Designing a minibinder against a Rhodospirillaceae globin domain

This site asks a binder to cover a helical surface of mixed chemistry, where methionines, alanines and tyrosines lie beside lysine, arginine and aspartate. Nonpolar groups generally benefit from burial, while charged groups need water or a partner. The target is a globin family profile domain-containing protein from a Rhodospirillaceae bacterium, and the binder has 64 residues. All structures and binding effects here are computed, not measured.

Target sequence: METPDIEFQDEANTLNFQSASDKFYNVLQNDLPEFTQLFTNPEKQHMMFYAALRSIDGLKDNKTKLAVYLRSIGVKHKMLGLTHYHMEIGRNAFEQAIFAGGKDLTHDQRQFYIDSFSQIEKNMGF

Starting binder: GLSAQDKLAQLLVHYQFDDEGKFKKLISILKKDEDEAVEELEKILKGSSKEEIRKAVREFKRFV

Co-folded model of the target and the binder:
């Protein structure tokens, strides 16, 4: 019995959200250990990064909704008072995270998430 | 369409900033027994099947 007529999508072409979020958090703890002091609950922050990354992935085929979502994230984070120093470290951690979770993705597929992060940075005023 | 996992992820991120009460409600729902959590989220994640909602519960329950 054949699957539906929907084009086959290989799960190996999907970002590994757990590997990405684990790497992001590990890099941040190493490079900016005081980062966890900006948020009162480290477990909650791990969940929130995972959720944000999954949300971005779920919107990749809807540019309008994605743009609205990235703006919302950026505006909300702007109030945290993050410095350019924090953003440099965060950007580096994010890039490492996407490489770790995206080993089976093409360069363009990984770039999608990196560009989304860049848009969040712009929406934060960076 | 968004999966139930994507919908729940979006709500968690959104409410964290916009509505702490609703955020805490989502967290408390995720802490419940799986069957109870599914029933509660069915009221919130409109358009998702019970099966999809159960997958979302299992995925996010590990964080709570």
């Amino acid at each position: 019995m054949e699957t539906p007529d929907i084009e086959f999508q290989d799960e190996a072409n999907t970002l590994n959200f757990q590997s990405a979020s684990d790497k992001f958090y590990n890099v941040l703890q190493n490079d900016l250990p005081e980062f966890t002091q900006l948020f009162t609950n480290p477990e909650k922050q791990h969940m929130m990064f995972y959720a944000a990354l999954r949300s971005i992935d779920g919107l990749k085929d809807n540019k309008t909704k994605l743009a609205v979502y990235l703006r919302s994230i950026g505006v909300k984070h702007k109030m945290l008072g993050l410095t350019h120093y924090h953003m440099e470290i965060g950007r580096n951690a994010f890039e490492q995270a996407i490489f770790a979770g995206g080993k089976d993705l093409t360069h363009d597929q990984r770039q999608f998430y990196i560009d989304s992060f860049s848009q969040i940075e712009k929406n934060m005023g960076f | 369409g968004l999966s139930a996992q994507d919908k729940l992820a979006q709500l968690l991120v959104h409410y964290q900033f916009d509505d702490e009460g609703k955020f805490k409600k989502l967290i408390s729902i995720l802490k419940k027994d799986e069957d109870e959590a599914v029933e509660e989220l069915e009221k919130i994640l409109k358009g998702s099947s019970k099966e999809e909602i159960r997958k979302a519960v299992r995925e996010f329950k590990r964080f709570v």

In the starting model, the binder's first helix lays Ala9, Leu12 and Val13 across a patch formed by target Met47, Met48, Ala51 and Ala52, while its Phe17 and Asp18 reach target Lys76. The second helix brings Phe23 and Ile27 to the target's methionines. The fourth gathers Glu59, Phe60 and Phe63 around target Tyr50. Each mutant is made from, and compared with, the best design so far, called the baseline.

The binder is first altered by L12F and F17L, and its predicted grip on the target loosens. In the baseline, these first-helix positions rest Leu12 on target Met47 and Phe17 on target Lys76 and His77. The mutant cannot be placed reliably on the target, so crowding at position 12 and lost aromatic surface at 17 are only possible causes. The starting design stays.

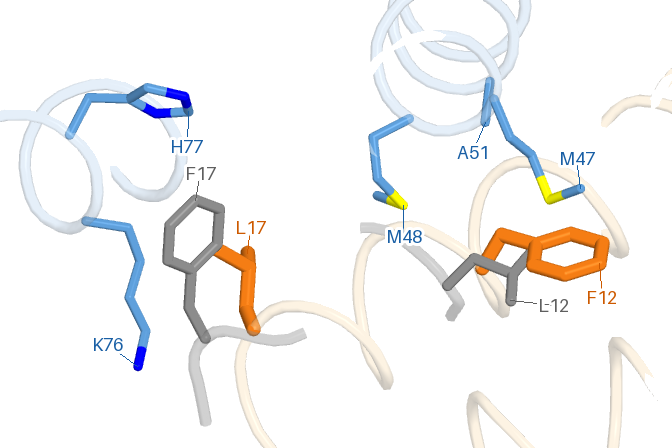
F17L and L12F, with old side chains in gray, new ones in orange, and target Met47, Met48, Ala51, Lys76 and His77 in blue. Only one of the repeated predictions is pictured each time, with dashes for its possible hydrogen bonds; the discussion ignores those that don't recur across predictions.

With Q10I and H14E in the first helix, the mutant is predicted to be a far better binder. Ile10 keeps the backbone hydrogen bond and packing that Gln10 has with target Ser55, and adds contact with target Leu59. Binder His14 has no steady partner, whereas Glu14 grazes target Tyr69. Pairing isoleucine with leucine plausibly buries more nonpolar surface, but this mutant cannot divide the credit. Both replacements enter the baseline.

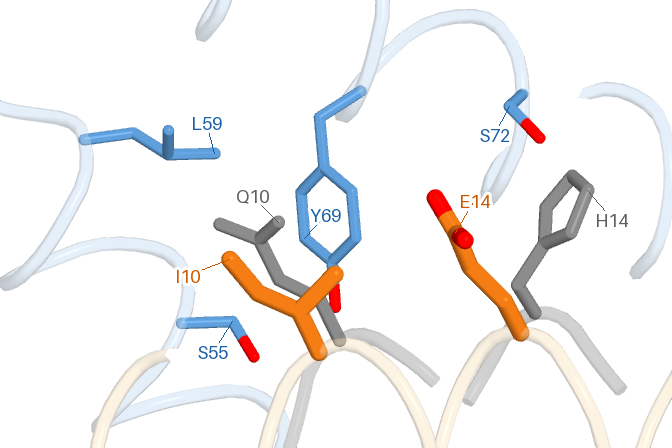
Q10I and H14E with target Ser55, Leu59, Tyr69 and Ser72.

Incorporating G1S is expected to boost affinity. The position lies in the loop at the binder's amino terminus, and neither glycine nor serine touches the target consistently, so the contacts do not explain the gain. Ser1 is carried forward.

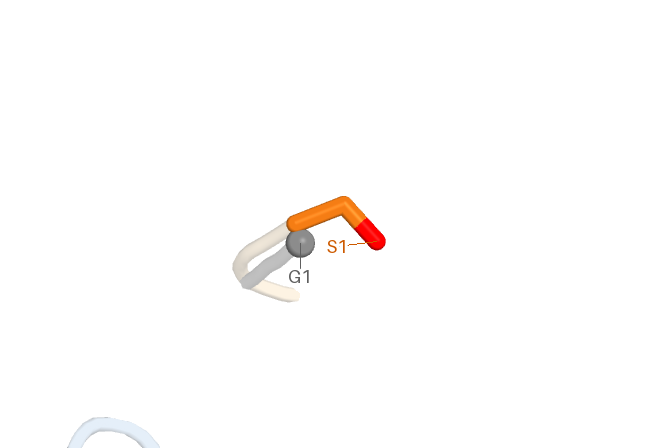
G1S, with no target residue near enough to be drawn.

L12M likely makes the binder far looser than the baseline, according to the model. Both side chains lie against target Met47 from the first helix, so no change of partner accounts for the drop. Branched leucine may hold its shape there better than flexible methionine. Leu12 stays.

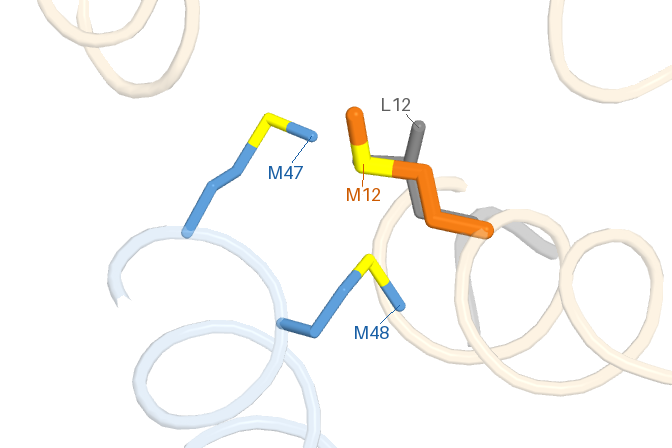
L12M with target Met47 and Met48.

The computed affinity with D6A and F17W improves on the baseline. Early in the first helix, Asp6 forms a salt bridge with target Arg54 and lies against Gly58, while Ala6 only skims those two and Ser55. Trp17 keeps the phenylalanine's partners, target Lys76 and His77. Binder Leu12 loses contact with target Met47, and binder Phe60 with target Arg54. The broader ring may cover its partners better, or alanine may spare the cost of partly burying a charge. Their effects are not separated, and both are carried forward.

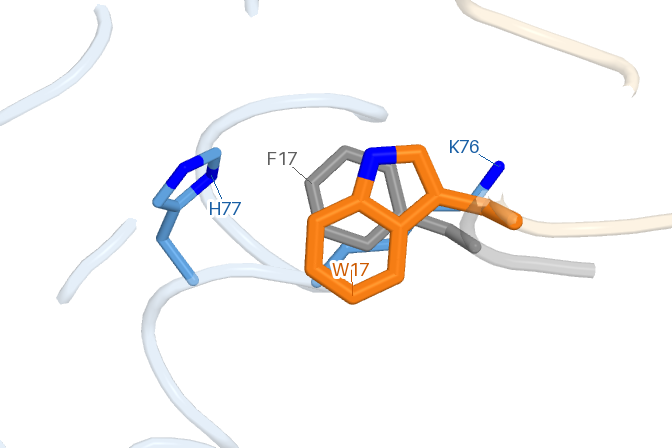
F17W with target Lys76 and His77.

There is reason to expect that A9D with E59Y makes binding much weaker. In the baseline, first-helix Ala9 fits against target Ala51 and Arg54, and fourth-helix Glu59 hydrogen-bonds to target Tyr50 and forms a salt bridge with Arg54. No dependable bound arrangement emerges for the mutant. Aspartate may force a charge into a tight space, and tyrosine cannot supply the salt bridge, so either could be responsible. Neither is kept.

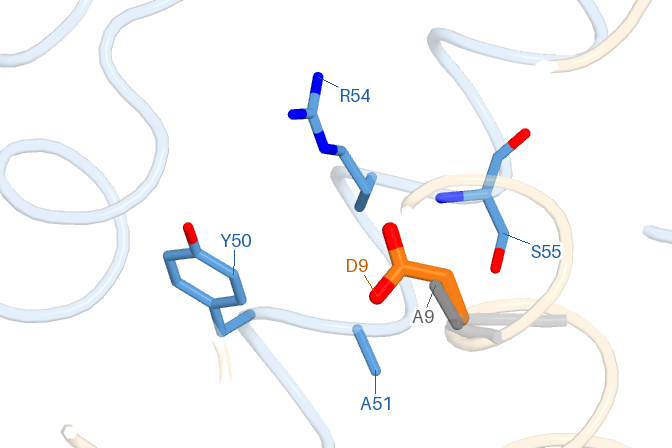
A9D, with the mutant laid onto the earlier design's pose, beside target Tyr50, Ala51, Arg54 and Ser55.

Altering the binder by I10F loosens its modelled grip sharply. The backbone hydrogen bond to target Ser55 survives, but the ring lies against target Tyr69 and gives up isoleucine's packing on Ser55 and Leu59. This suggests that hydrophobicity alone is insufficient, and that the spot suits a compact, branched shape. The baseline keeps Ile10.

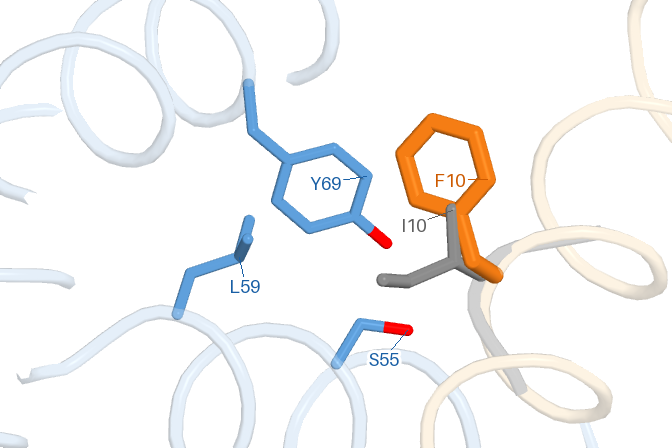
I10F with target Ser55, Leu59 and Tyr69.

The mutant carrying L2Q and A6Q is predicted to be a much worse binder. In the terminal loop, Leu2 rests on target Gly58, whereas Gln2 hydrogen-bonds to that residue's backbone. Binder Gln6 replaces alanine's light contacts with a hydrogen bond to target Asp57 and packing on Gly58. Farther off, binder Gln16 parts from target Lys44, and binder Phe23 from target Met47. The new hydrogen bonds may gain little over bonds to water, too little to repay the lost packing. Both replacements are dropped.

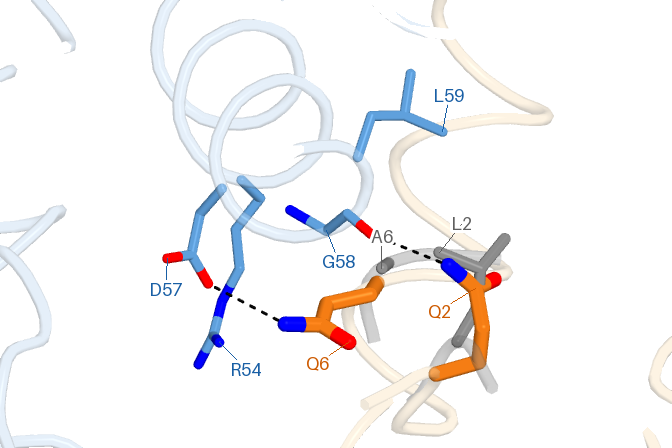
A6Q and L2Q with target Arg54, Asp57, Gly58 and Leu59.

Incorporating A6G and F60Y is expected to reduce affinity. Binder Gly6 retains only a glancing contact with target Arg54. In the fourth helix, Tyr60 keeps phenylalanine's contacts with target Tyr50 and Ala51 and adds Met47, while binder Arg62 settles against target Gln18. These added contacts do not explain a decline. Glycine may destabilize the first helix, or the new hydroxyl may be costly to bury. The baseline stands.

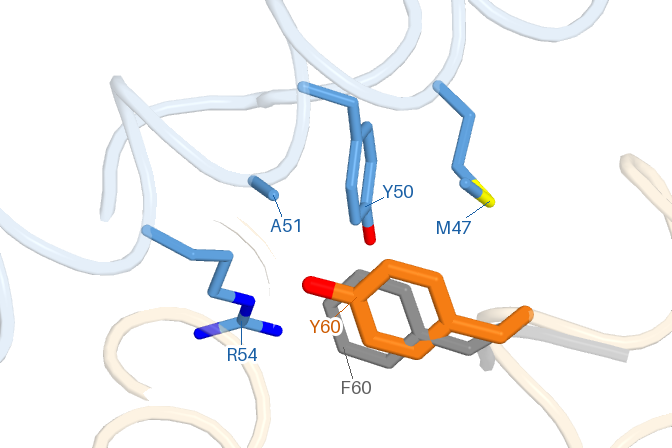
F60Y with target Met47, Tyr50, Ala51 and Arg54.

G47D leaves the modelled binder neither appreciably tighter nor looser than the baseline. This binder loop position has no lasting contact with the target as glycine or as aspartate, so the added charge presumably stays in water. The replacement is not adopted.

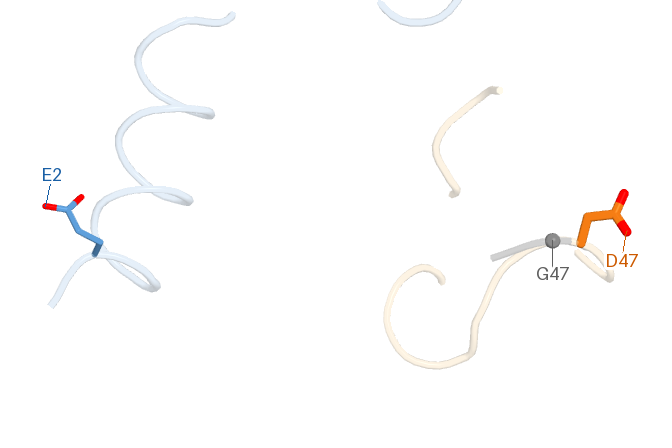
G47D with target Glu2.

Predicted affinity with Q16E and F23M shows no real departure from the baseline. First-helix Gln16 lies against target Lys44 and Met48, and Glu16 makes the lysine contact a salt bridge while keeping the methionine. Second-helix Phe23 covers target Lys44, Met47 and Met48, which Met23 merely brushes. Binder Leu12 regains target Met47. Better charge pairing may offset poorer packing, or both effects may be small. Neither replacement is retained.

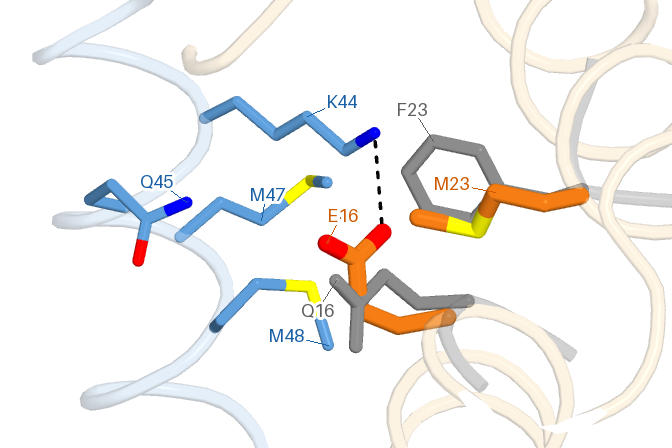
Q16E and F23M with target Lys44, Gln45, Met47 and Met48.

S1G together with A6E can be expected to make binding far weaker. Binder position 1 still has no steady partner, though the replacement undoes an earlier gain. Where Ala6 sits lightly, Glu6 presses on target Gly58 and brings its negative charge close to target Asp57. Binder Leu12 again meets target Met47. Repulsion between the acids plausibly adds to the cost of losing serine, and the baseline is unchanged.

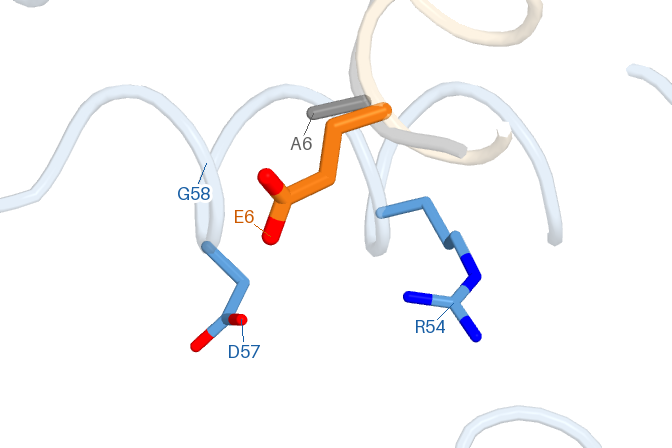
A6E with target Arg54, Asp57 and Gly58.

When the binder is altered by A6S, its computed grip stays about as it was. Like alanine, serine just reaches target Arg54 and Gly58, though the faint contact with Ser55 disappears. The position appears to accept a hydroxyl on a small, uncharged side chain. Ala6 remains in the baseline.

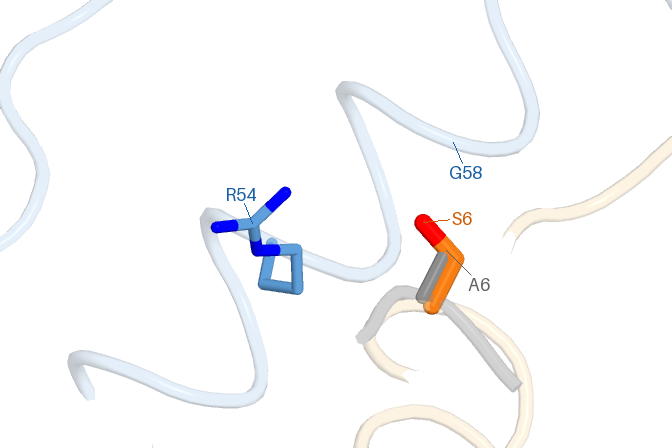
A6S with target Arg54 and Gly58.

With E59K and F63Y in the fourth helix, the prediction is a worse binder. Lys59 loses glutamate's hydrogen bond and packing with target Tyr50, and puts a positive charge beside target Arg54 in place of a salt bridge. Tyr63 keeps the ring's contacts with target His46, Met47 and Tyr50 and adds a hydrogen bond to Ser21. Elsewhere, binder Gln5 gains a hydrogen bond to target Arg54, binder Arg62 meets target Gln18, and binder Gln16 leaves target Lys44. Charge reversal is a plausible cause, though it is not tested alone. Both replacements are set aside.

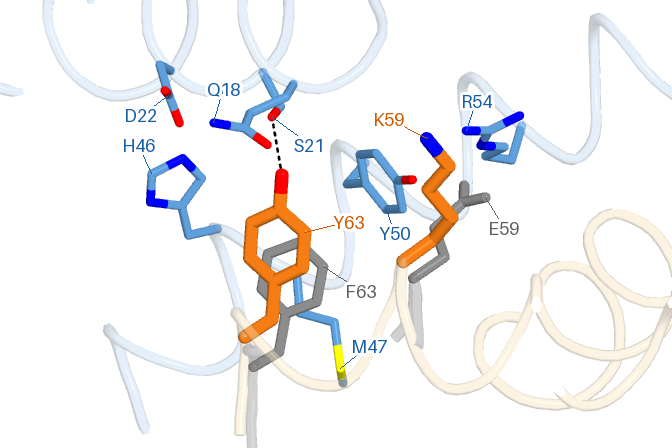
F63Y and E59K with target Gln18, Ser21, Asp22, His46, Met47, Tyr50 and Arg54.

Incorporating F63M is not expected to alter affinity much. Methionine keeps the contacts with target Met47 and Tyr50 but loses His46. Binder Val64 gains contact with target Met47 as binder Phe23 loses it, and binder Gln16 separates from target Lys44. A sizeable nonpolar side chain seems sufficient here without a ring. Phe63 stays.

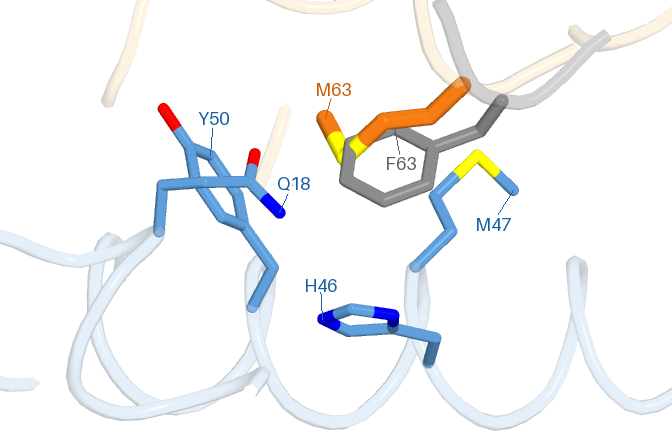
F63M with target Gln18, His46, Met47 and Tyr50.

E14T likely makes the binder much looser than the baseline, by computation. First-helix Glu14 grazes target Tyr69 and Lys76, while Thr14 grazes only the tyrosine. Such faint contacts hardly explain so large a drop. Glutamate may attract the lysine at a distance, and threonine, being beta-branched, is generally less suited to a helix. Glu14 is kept.

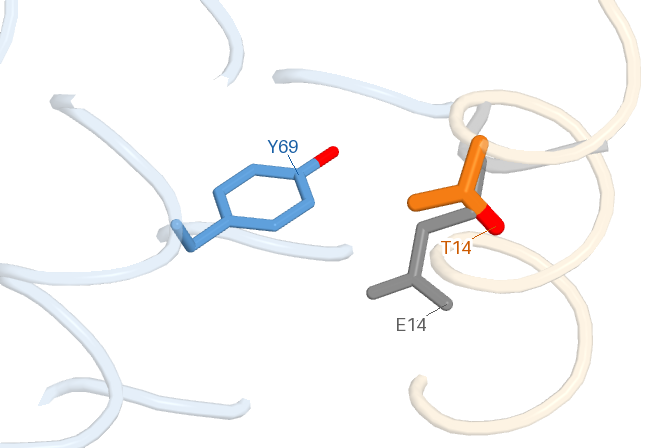
E14T with target Tyr69.

The best design overall carries G1S, D6A, Q10I, H14E and F17W. It is predicted to bind far better than the starting design, and its interface is modelled with confidence.

Final binder: SLSAQAKLAILLVEYQWDDEGKFKKLISILKKDEDEAVEELEKILKGSSKEEIRKAVREFKRFV

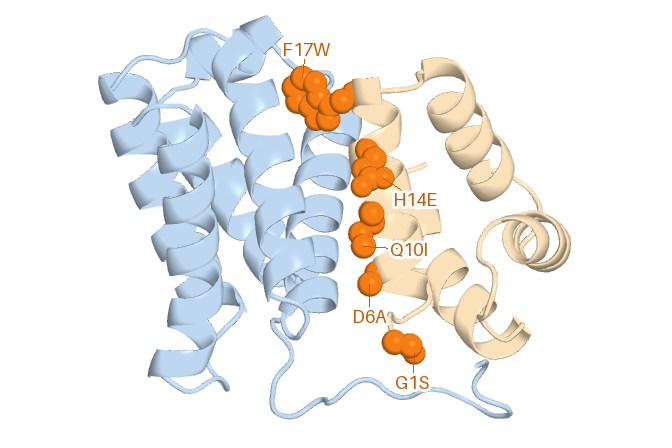
The whole final complex, with the target in pale blue, the binder in pale orange, and side chains that differ from the start as orange spheres.

The predictions favor a closely fitted nonpolar face on the binder's first helix: isoleucine at 10 against target Ser55 and Leu59, and leucine over methionine at 12, although Leu12 has no steady contact in the final model. Binder Ala9 and Val13 cover the region around target Ala51, and Trp17 covers target Lys76 and His77. Binder Phe23, Ile27, Phe60 and Phe63 complete the packing around target Met47 and Tyr50, with methionine tolerated at 63. Support for a small residue at 9 and aromatics at 17 and 60 comes from paired replacements, while Val13 and Ile27 are untested.

Around that face, the predictions favor acids near the target's bases: binder Glu59 at target Arg54, and binder Glu14 and the untested Asp18 near target Lys76. Binder position 6, close to target Asp57, fares best small and neutral, as alanine or serine. Serine is preferred to glycine at position 1, for reasons the contacts leave open. The predictions argue against phenylalanine at 10 and threonine at 14 and, less directly, against aspartate at 9, losing the acid at 59, or glycine, glutamine or glutamate at 6.